The target was a cold shock protein from the Terrabacteria group.

Target sequence: MKEQGNVKWFDEKKGYGFIEREEGDDVFVHFSAIEEDGFKTLEDGQAVEFEVVDGERGPQAEDVVKL

Starting nanobody, numbered sequentially along its chain: EVQLVESGGGLVQPGGSLRLSCAASGRIISIAALAWYRQAPGKGRELVAGISYGGKTGYADSVKGRFTISRDNAKNTLYLQMNSLRPEDTAVYYCVAILLLPYDEYTRRRSAPEYWGQGTLVTVSS

The predicted pose of the binder on its target:
Amino acid sequence: MKEQGNVKWFDEKKGYGFIEREEGDDVFVHFSAIEEDGFKTLEDGQAVEFEVVDGERGPQAEDVVKL
Amino acid sequence: EVQLVESGGGLVQPGGSLRLSCAASGRIISIAALAWYRQAPGKGRELVAGISYGGKTGYADSVKGRFTISRDNAKNTLYLQMNSLRPEDTAVYYCVAILLLPYDEYTRRRSAPEYWGQGTLVTVSS
Repeated sequence: MKEQGNVKWFDEKKGYGFIEREEGDDVFVHFSAIEEDGFKTLEDGQAVEFEVVDGERGPQAEDVVKL
Repeated sequence: EVQLVESGGGLVQPGGSLRLSCAASGRIISIAALAWYRQAPGKGRELVAGISYGGKTGYADSVKGRFTISRDNAKNTLYLQMNSLRPEDTAVYYCVAILLLPYDEYTRRRSAPEYWGQGTLVTVSS
């Protein structure tokens, strides 16, 4: 299910961060999940659309697209 | 406790290939975001390649088309296939697992601790 949120923080050198959403827990995002051909990074506050995968370790973002 | 052990490093000529392996001590590879980092002498650590929980891959521009990250969940092992190696690929390569912890109701926070291997040295030289 696609959701929208804003990047809470993203560490470009480490390649991961968290997305905050209006409802629910913060969603982990790994740089490899960003759908972009170029430089895979996000800026704090960036609006994004993503799919949430609920694994054993909680919600993680996939198919992350900048809005 | 999570333990990651890299292997497969060594001395190789320019243009050669190596495959690095990272064996995990627990069921980690199927439930974590995974990455390879490298650190060349006198340089900071840099992100080389990663694989998301869902299996999507990403690469630093300097290695795109030459390196391939993959995982084998049954063997609990992460791989980095390195082709067309260049002297500037010389570095210690580290396997990293990023494990998302459950929401902590006491602190009301999420965290993603990083687990690092010891590193394996790759030297690309004539």

All structures here were computationally predicted, and the effects were calculated at the binding interface rather than measured.

The first step, Y53->R + K56->S + R109->K, weakened predicted binding relative to the starting nanobody, which remained the template (the best design so far). In CDR2, Y53 had rested against target V53, G55 and Q60, whereas arginine reached only Q60. Serine 56 kept a backbone hydrogen bond to target S32 but lost lysine's salt bridges to E35 and D63. Binder position 109 made no lasting contact in either form.

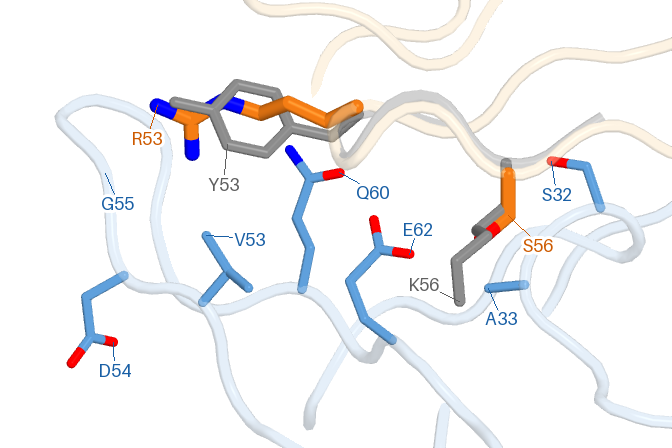
Y53->R + K56->S near target S32, V53, G55 and Q60, with old side chains gray, new ones orange and target residues blue. In every panel, a dashed line is a polar contact in that particular model; some don't hold up in repeat predictions, and the text doesn't count them.

With T57->Q + A112->M, computed binding went down. Methionine added target Y16 to alanine's contacts with F18 and F28, but binder R110 let go of target F18 and R57, and binder Y103 left target D25. The larger side chain may have displaced other parts of CDR3. Binder position 57 stayed at the edge of the interface.

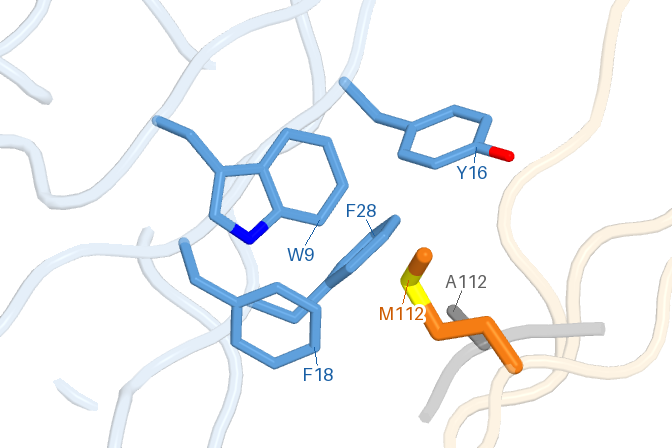
A112->M beside target W9, Y16, F18 and F28.

Y53->F + G54->T had a negative predicted effect. The complex could not be modelled reliably, so the new contacts are unknown. The mutations removed the tyrosine hydroxyl and placed a branched side chain where glycine's backbone had bonded to target E62, and either could have mattered.

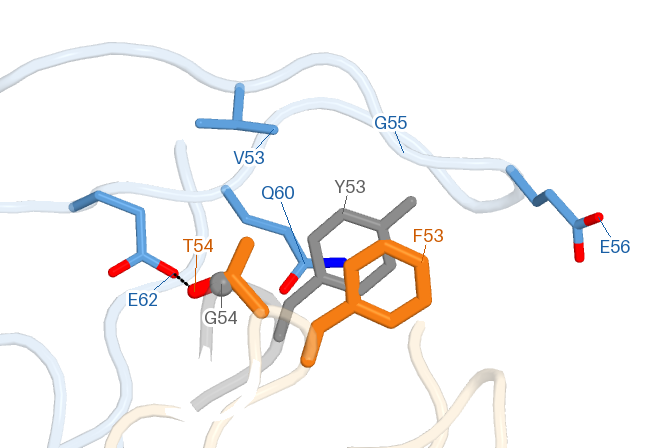
Y53->F + G54->T near target V53, G55, Q60 and E62.

Predicted binding was weaker after I51->V + G54->A + T57->D. Alanine kept the backbone bond to target E62 and also packed against it, but neighboring binder S52 lost its packing with target S32 and A33. Binder positions 51 and 57 remained marginal. Even a methyl group at 54 may disturb CDR2, although this step did not isolate it.

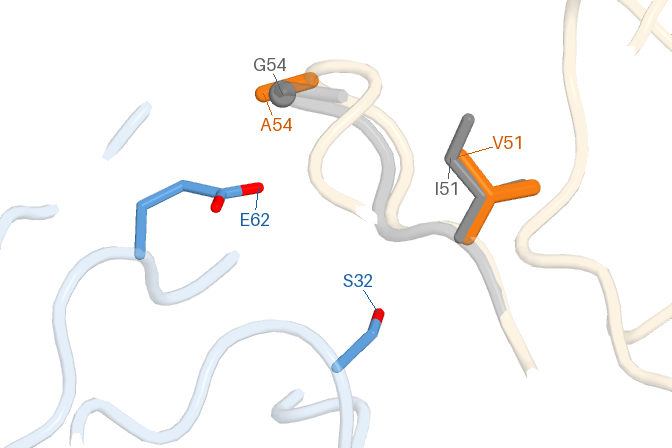
G54->A + I51->V with target S32 and E62.

G54->I + Y103->F + E114->S lowered computed binding. Binder E114 had formed a salt bridge with target K14 and a hydrogen bond with Y16, and the short, neutral serine held neither. Isoleucine 54 touched target E62 without the backbone bond, while phenylalanine 103 lost contact with target D25. Each mutation could have contributed.

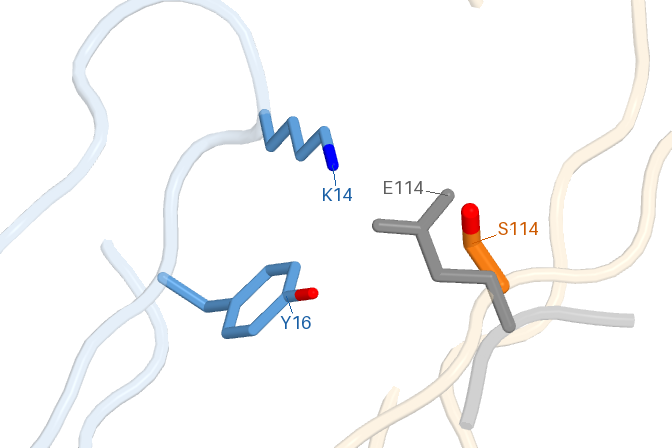
E114->S beside target K14 and Y16.

For G54->P + K56->R, the predicted effect was negative. No dependable binding arrangement emerged to explain it. Arginine preserved the positive charge, while proline restricts the backbone and lacks an amide hydrogen, which may suit the CDR2 turn beside target E62 poorly.

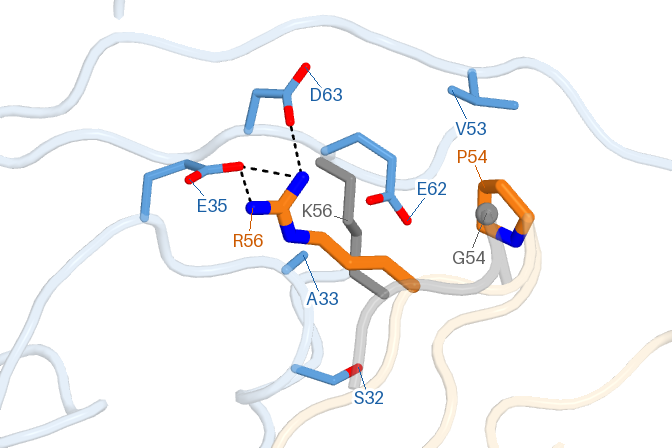
G54->P + K56->R near target S32, E35, E62 and D63.

K56->S + P102->R strengthened predicted binding, and this design became the template. Serine again gave up the salt bridges to target E35 and D63, and arginine 102 found no stable partner. Elsewhere, binder I31 gained contact with target E56, binder Y103 with target P59, and the backbone of binder T107 with target W9. Binder L100 and R110 both left target R57, and R110 also left F18. Removing proline may have let CDR3 settle differently, but the mutated residues' own contacts did not explain the gain.

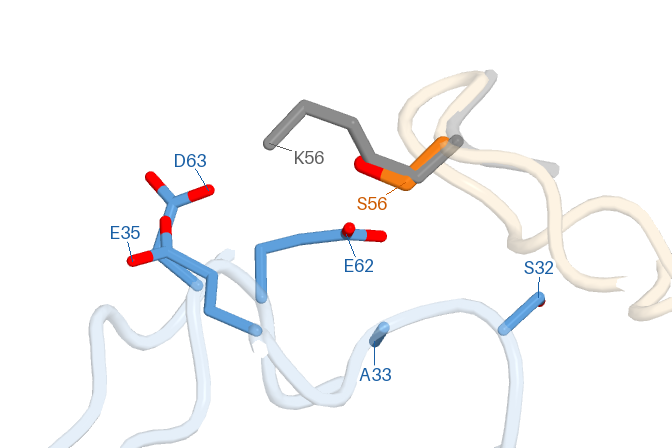
K56->S near target S32, E35, E62 and D63.

Computed binding fell with Y53->N + S56->Q + I98->L. Glutamine 56 added hydrogen bonds to target D63, and leucine 98 preserved the packing against target Y16 and F28. Asparagine 53, however, lost tyrosine's contacts with target V53 and G55, and binder I31 and Y103 lost their packing too. These losses may have outweighed the new polar contacts.

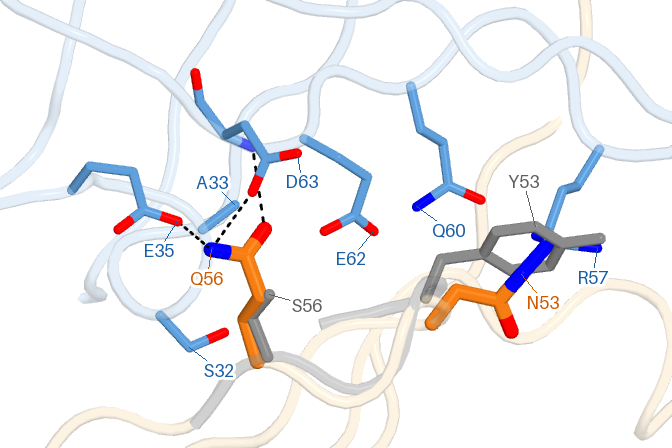
S56->Q + Y53->N with target S32, A33, Q60 and D63.

The step D104->A + R110->W had a positive predicted effect, and both mutations entered the template. Alanine removed a negative charge that had sat close to target D25. In the previous template, R110 had contacted target W9 and D44; tryptophan instead lay against F18, D25, G58 and P59 and hydrogen-bonded to D25. The binder shifted, bringing its A32 onto target F28 and letting its Y53 and the backbone of its I29 bond to target R57, while its contacts with target E56 were lost. Both relief of repulsion and a broad ring on a largely nonpolar patch were plausible causes.

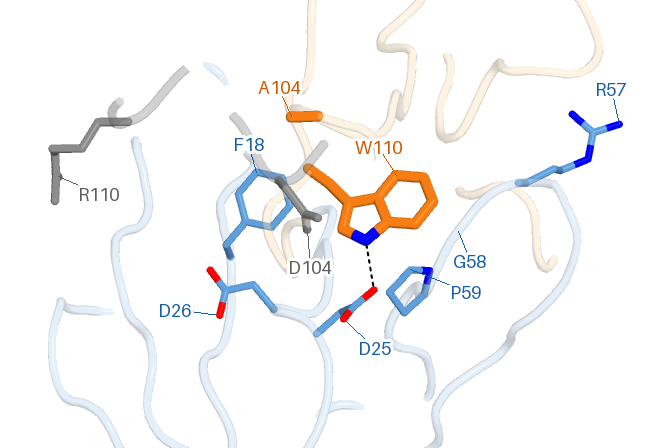
R110->W + D104->A near target F18, D25, G58 and P59, with the old binder laid onto the new pose.

Y53->L + W110->D gave weaker predicted binding. Aspartate kept none of tryptophan's contacts, probably because a small acidic group could not cover target F18 and P59 and would be repelled by D25. Leucine 53 still touched target Q60 but lost tyrosine's hydrogen bond and packing with R57. A salt bridge between binder R102 and target D25 also disappeared.

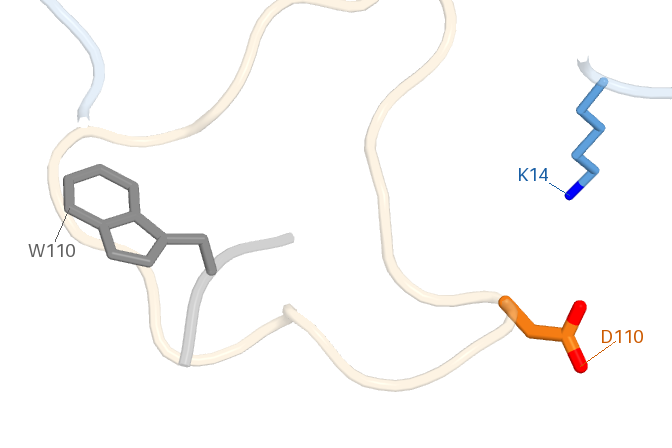
W110->D with target K14, the old binder superimposed on the new pose.

After I29->S + Y103->V + T107->S, computed binding went up, and the template took on all three mutations. Serine 29 in CDR1 made the same backbone bond to target R57 as isoleucine had. Binder position 103 had no lasting contact before or after, and serine 107 only brushed target D25. The contacts offered no clear reason for the gain.

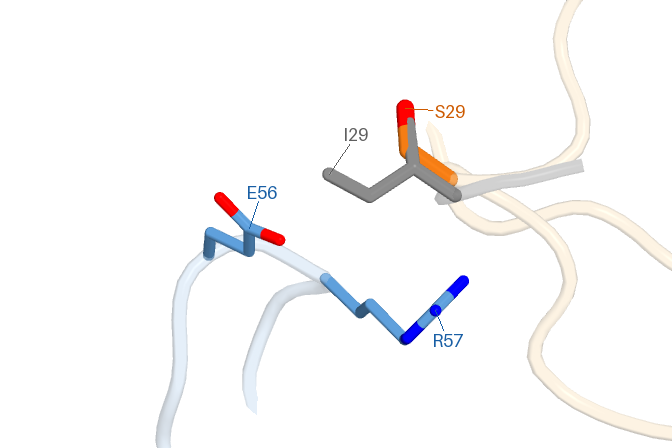
I29->S beside target E56 and R57.

L34->G + R109->K left predicted binding about the same, so the template was kept. Binder position 34 only grazed target H30 in either form. Arginine 109 had lightly touched target K8 and D26, and lysine sat near the like charge of K8. Backbone bonds from binder S29, I31 and S56 were lost at little apparent cost, while binder S52 gained packing with target A33.

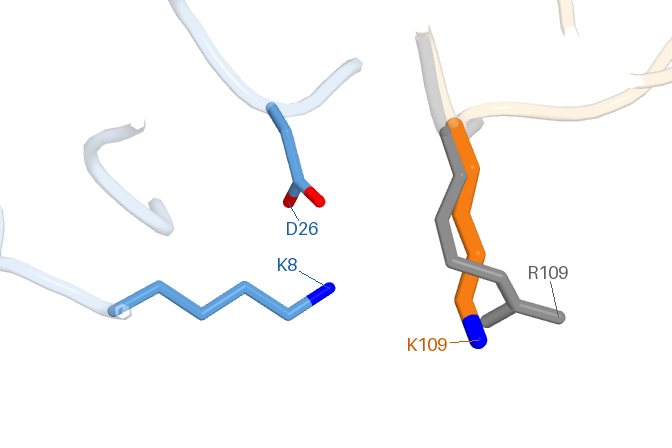
R109->K near target K8 and D26.

With S30->Q + A32->Q + S56->N, the predicted effect was strongly negative. Glutamine 32 retained alanine's contact with target F28 and reached R57, while binder Y53 lost its hydrogen bond to that arginine. Asparagine 56 lacked the bond to target E62 that serine made in the template, and binder position 30 stayed peripheral. Crowding near target R57 and a looser hold on E62 may both have counted.

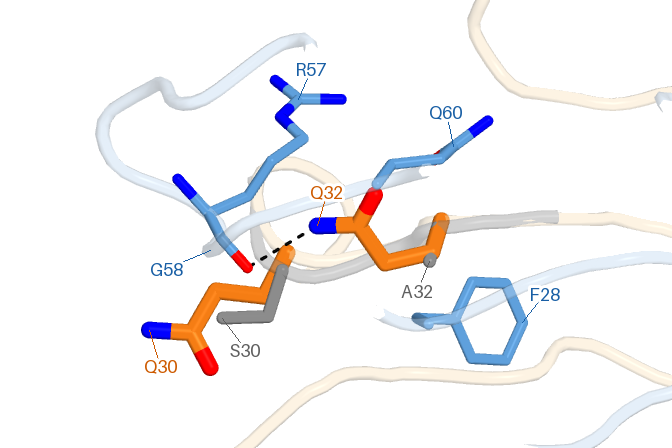
A32->Q + S30->Q with target F28, R57, G58 and Q60.

G58->Y + R108->S + S111->V sent computed binding sharply down. Binder R108 had lain against target D25 and bonded to the backbones of G24 and D26, whereas serine scarcely reached D25. Tyrosine 58 gained packing with target F31, S32 and K40, and binder position 111 still only skimmed target F18. Losing a long, positive side chain along an acidic loop was a likely cause, though binder Y37 and E114 also lost some packing.

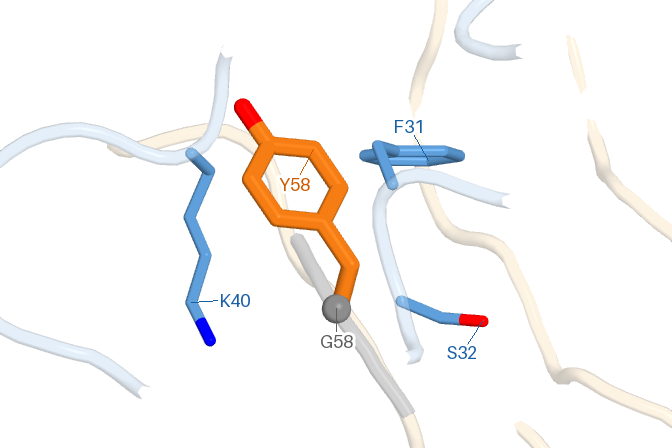
G58->Y beside target F31, S32 and K40.

S30->T + G50->T + I51->Q made predicted binding weaker. Where glycine 50 had made little contact, threonine hydrogen-bonded to target H30 and pressed against H30 and F31. Meanwhile binder A33 came away from target F28 and H30, and binder Y37 lost its bond to target K14. Binder positions 30 and 51 remained marginal, so added bulk at 50 may have displaced more useful contacts.

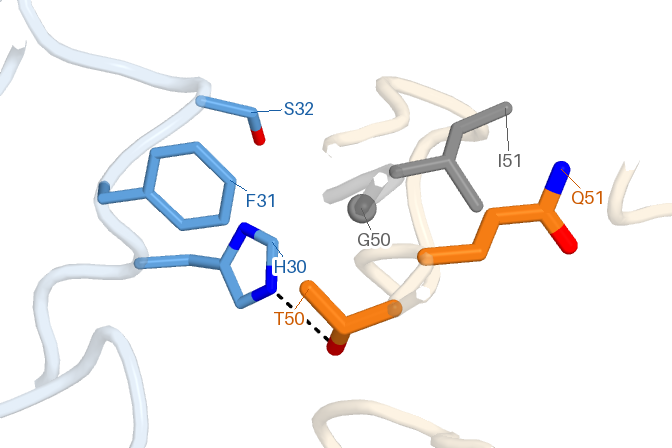
G50->T + I51->Q near target H30, F31 and S32.

Predicted binding was much weaker with G50->L + Y53->Q. Leucine packed against target H30, and binder A33 again lost that contact, while binder S52 lost its backbone bond to target S32. Glutamine 53 stayed against target R57 without tyrosine's hydrogen bond. This fitted crowding at position 50, though the loss of tyrosine could also have mattered.

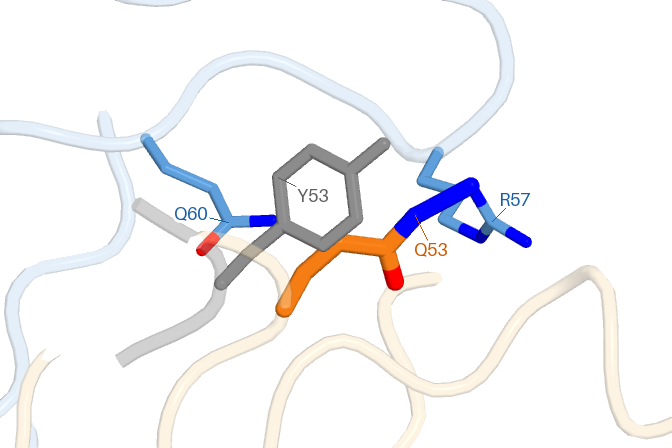
Y53->Q beside target R57 and Q60.

L34->G + Y53->R had a large negative predicted effect, and the binder could not be placed with confidence. L34->G had been tolerated alongside R109->K, which pointed toward position 53 or the combination. Arginine there would put a positive charge beside target R57, where tyrosine had supplied a ring and a hydrogen bond.

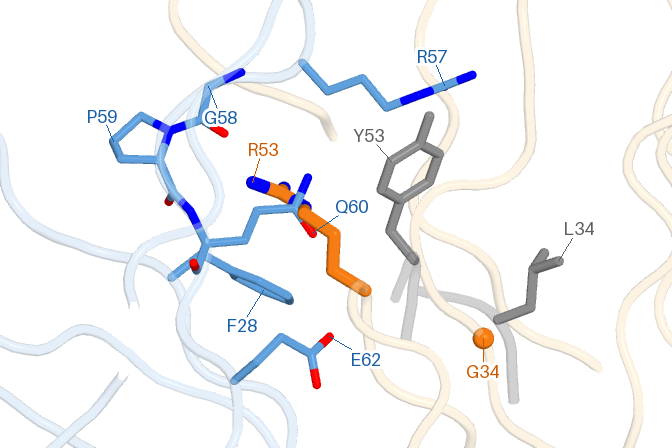
Y53->R + L34->G near target F28, R57, Q60 and E62, with the variant laid onto the earlier design's pose.

The best design carried I29->S + K56->S + P102->R + Y103->V + D104->A + T107->S + R110->W. Its predicted binding was much stronger than that of the starting nanobody, and its interface was modelled with moderate confidence.

Final sequence: EVQLVESGGGLVQPGGSLRLSCAASGRISSIAALAWYRQAPGKGRELVAGISYGGSTGYADSVKGRFTISRDNAKNTLYLQMNSLRPEDTAVYYCVAILLLRVAEYSRRWSAPEYWGQGTLVTVSS

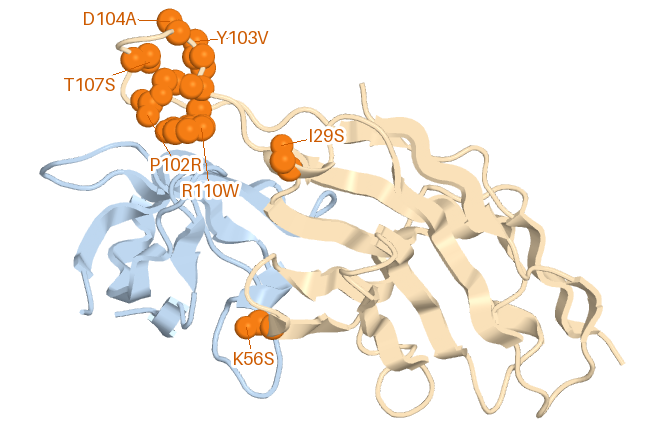
The whole final complex, with the target pale blue, the binder pale orange and side chains that differ from the start as orange spheres.

The predictions favored a binder that covered the target's exposed aromatic residues with nonpolar side chains. Binder A32, A33, I98, L100 and A112 lay over target Y16, F18, F28 and H30, framework L47 met target F31, and binder W110 spanned target F18, G58 and P59. Complementary charges bordered this core: binder R102 and R108 faced the acidic loop around target D25, and binder E114, alongside Y37, held target K14. In CDR2, the preference was for tyrosine at 53 against target R57, with small residues at 52, 54 and 56 bonding to target S32 or E62.

Because mutations always came in groups, the preferences at single positions remain inferences. Designs fared better in the predictions when they avoided an acidic residue near target D25, kept Y53, R108, W110 and E114, and added no bulk at binder positions 32, 50, 54 and 112. Larger side chains at those small positions often gained contacts of their own while other parts of the binder lost theirs.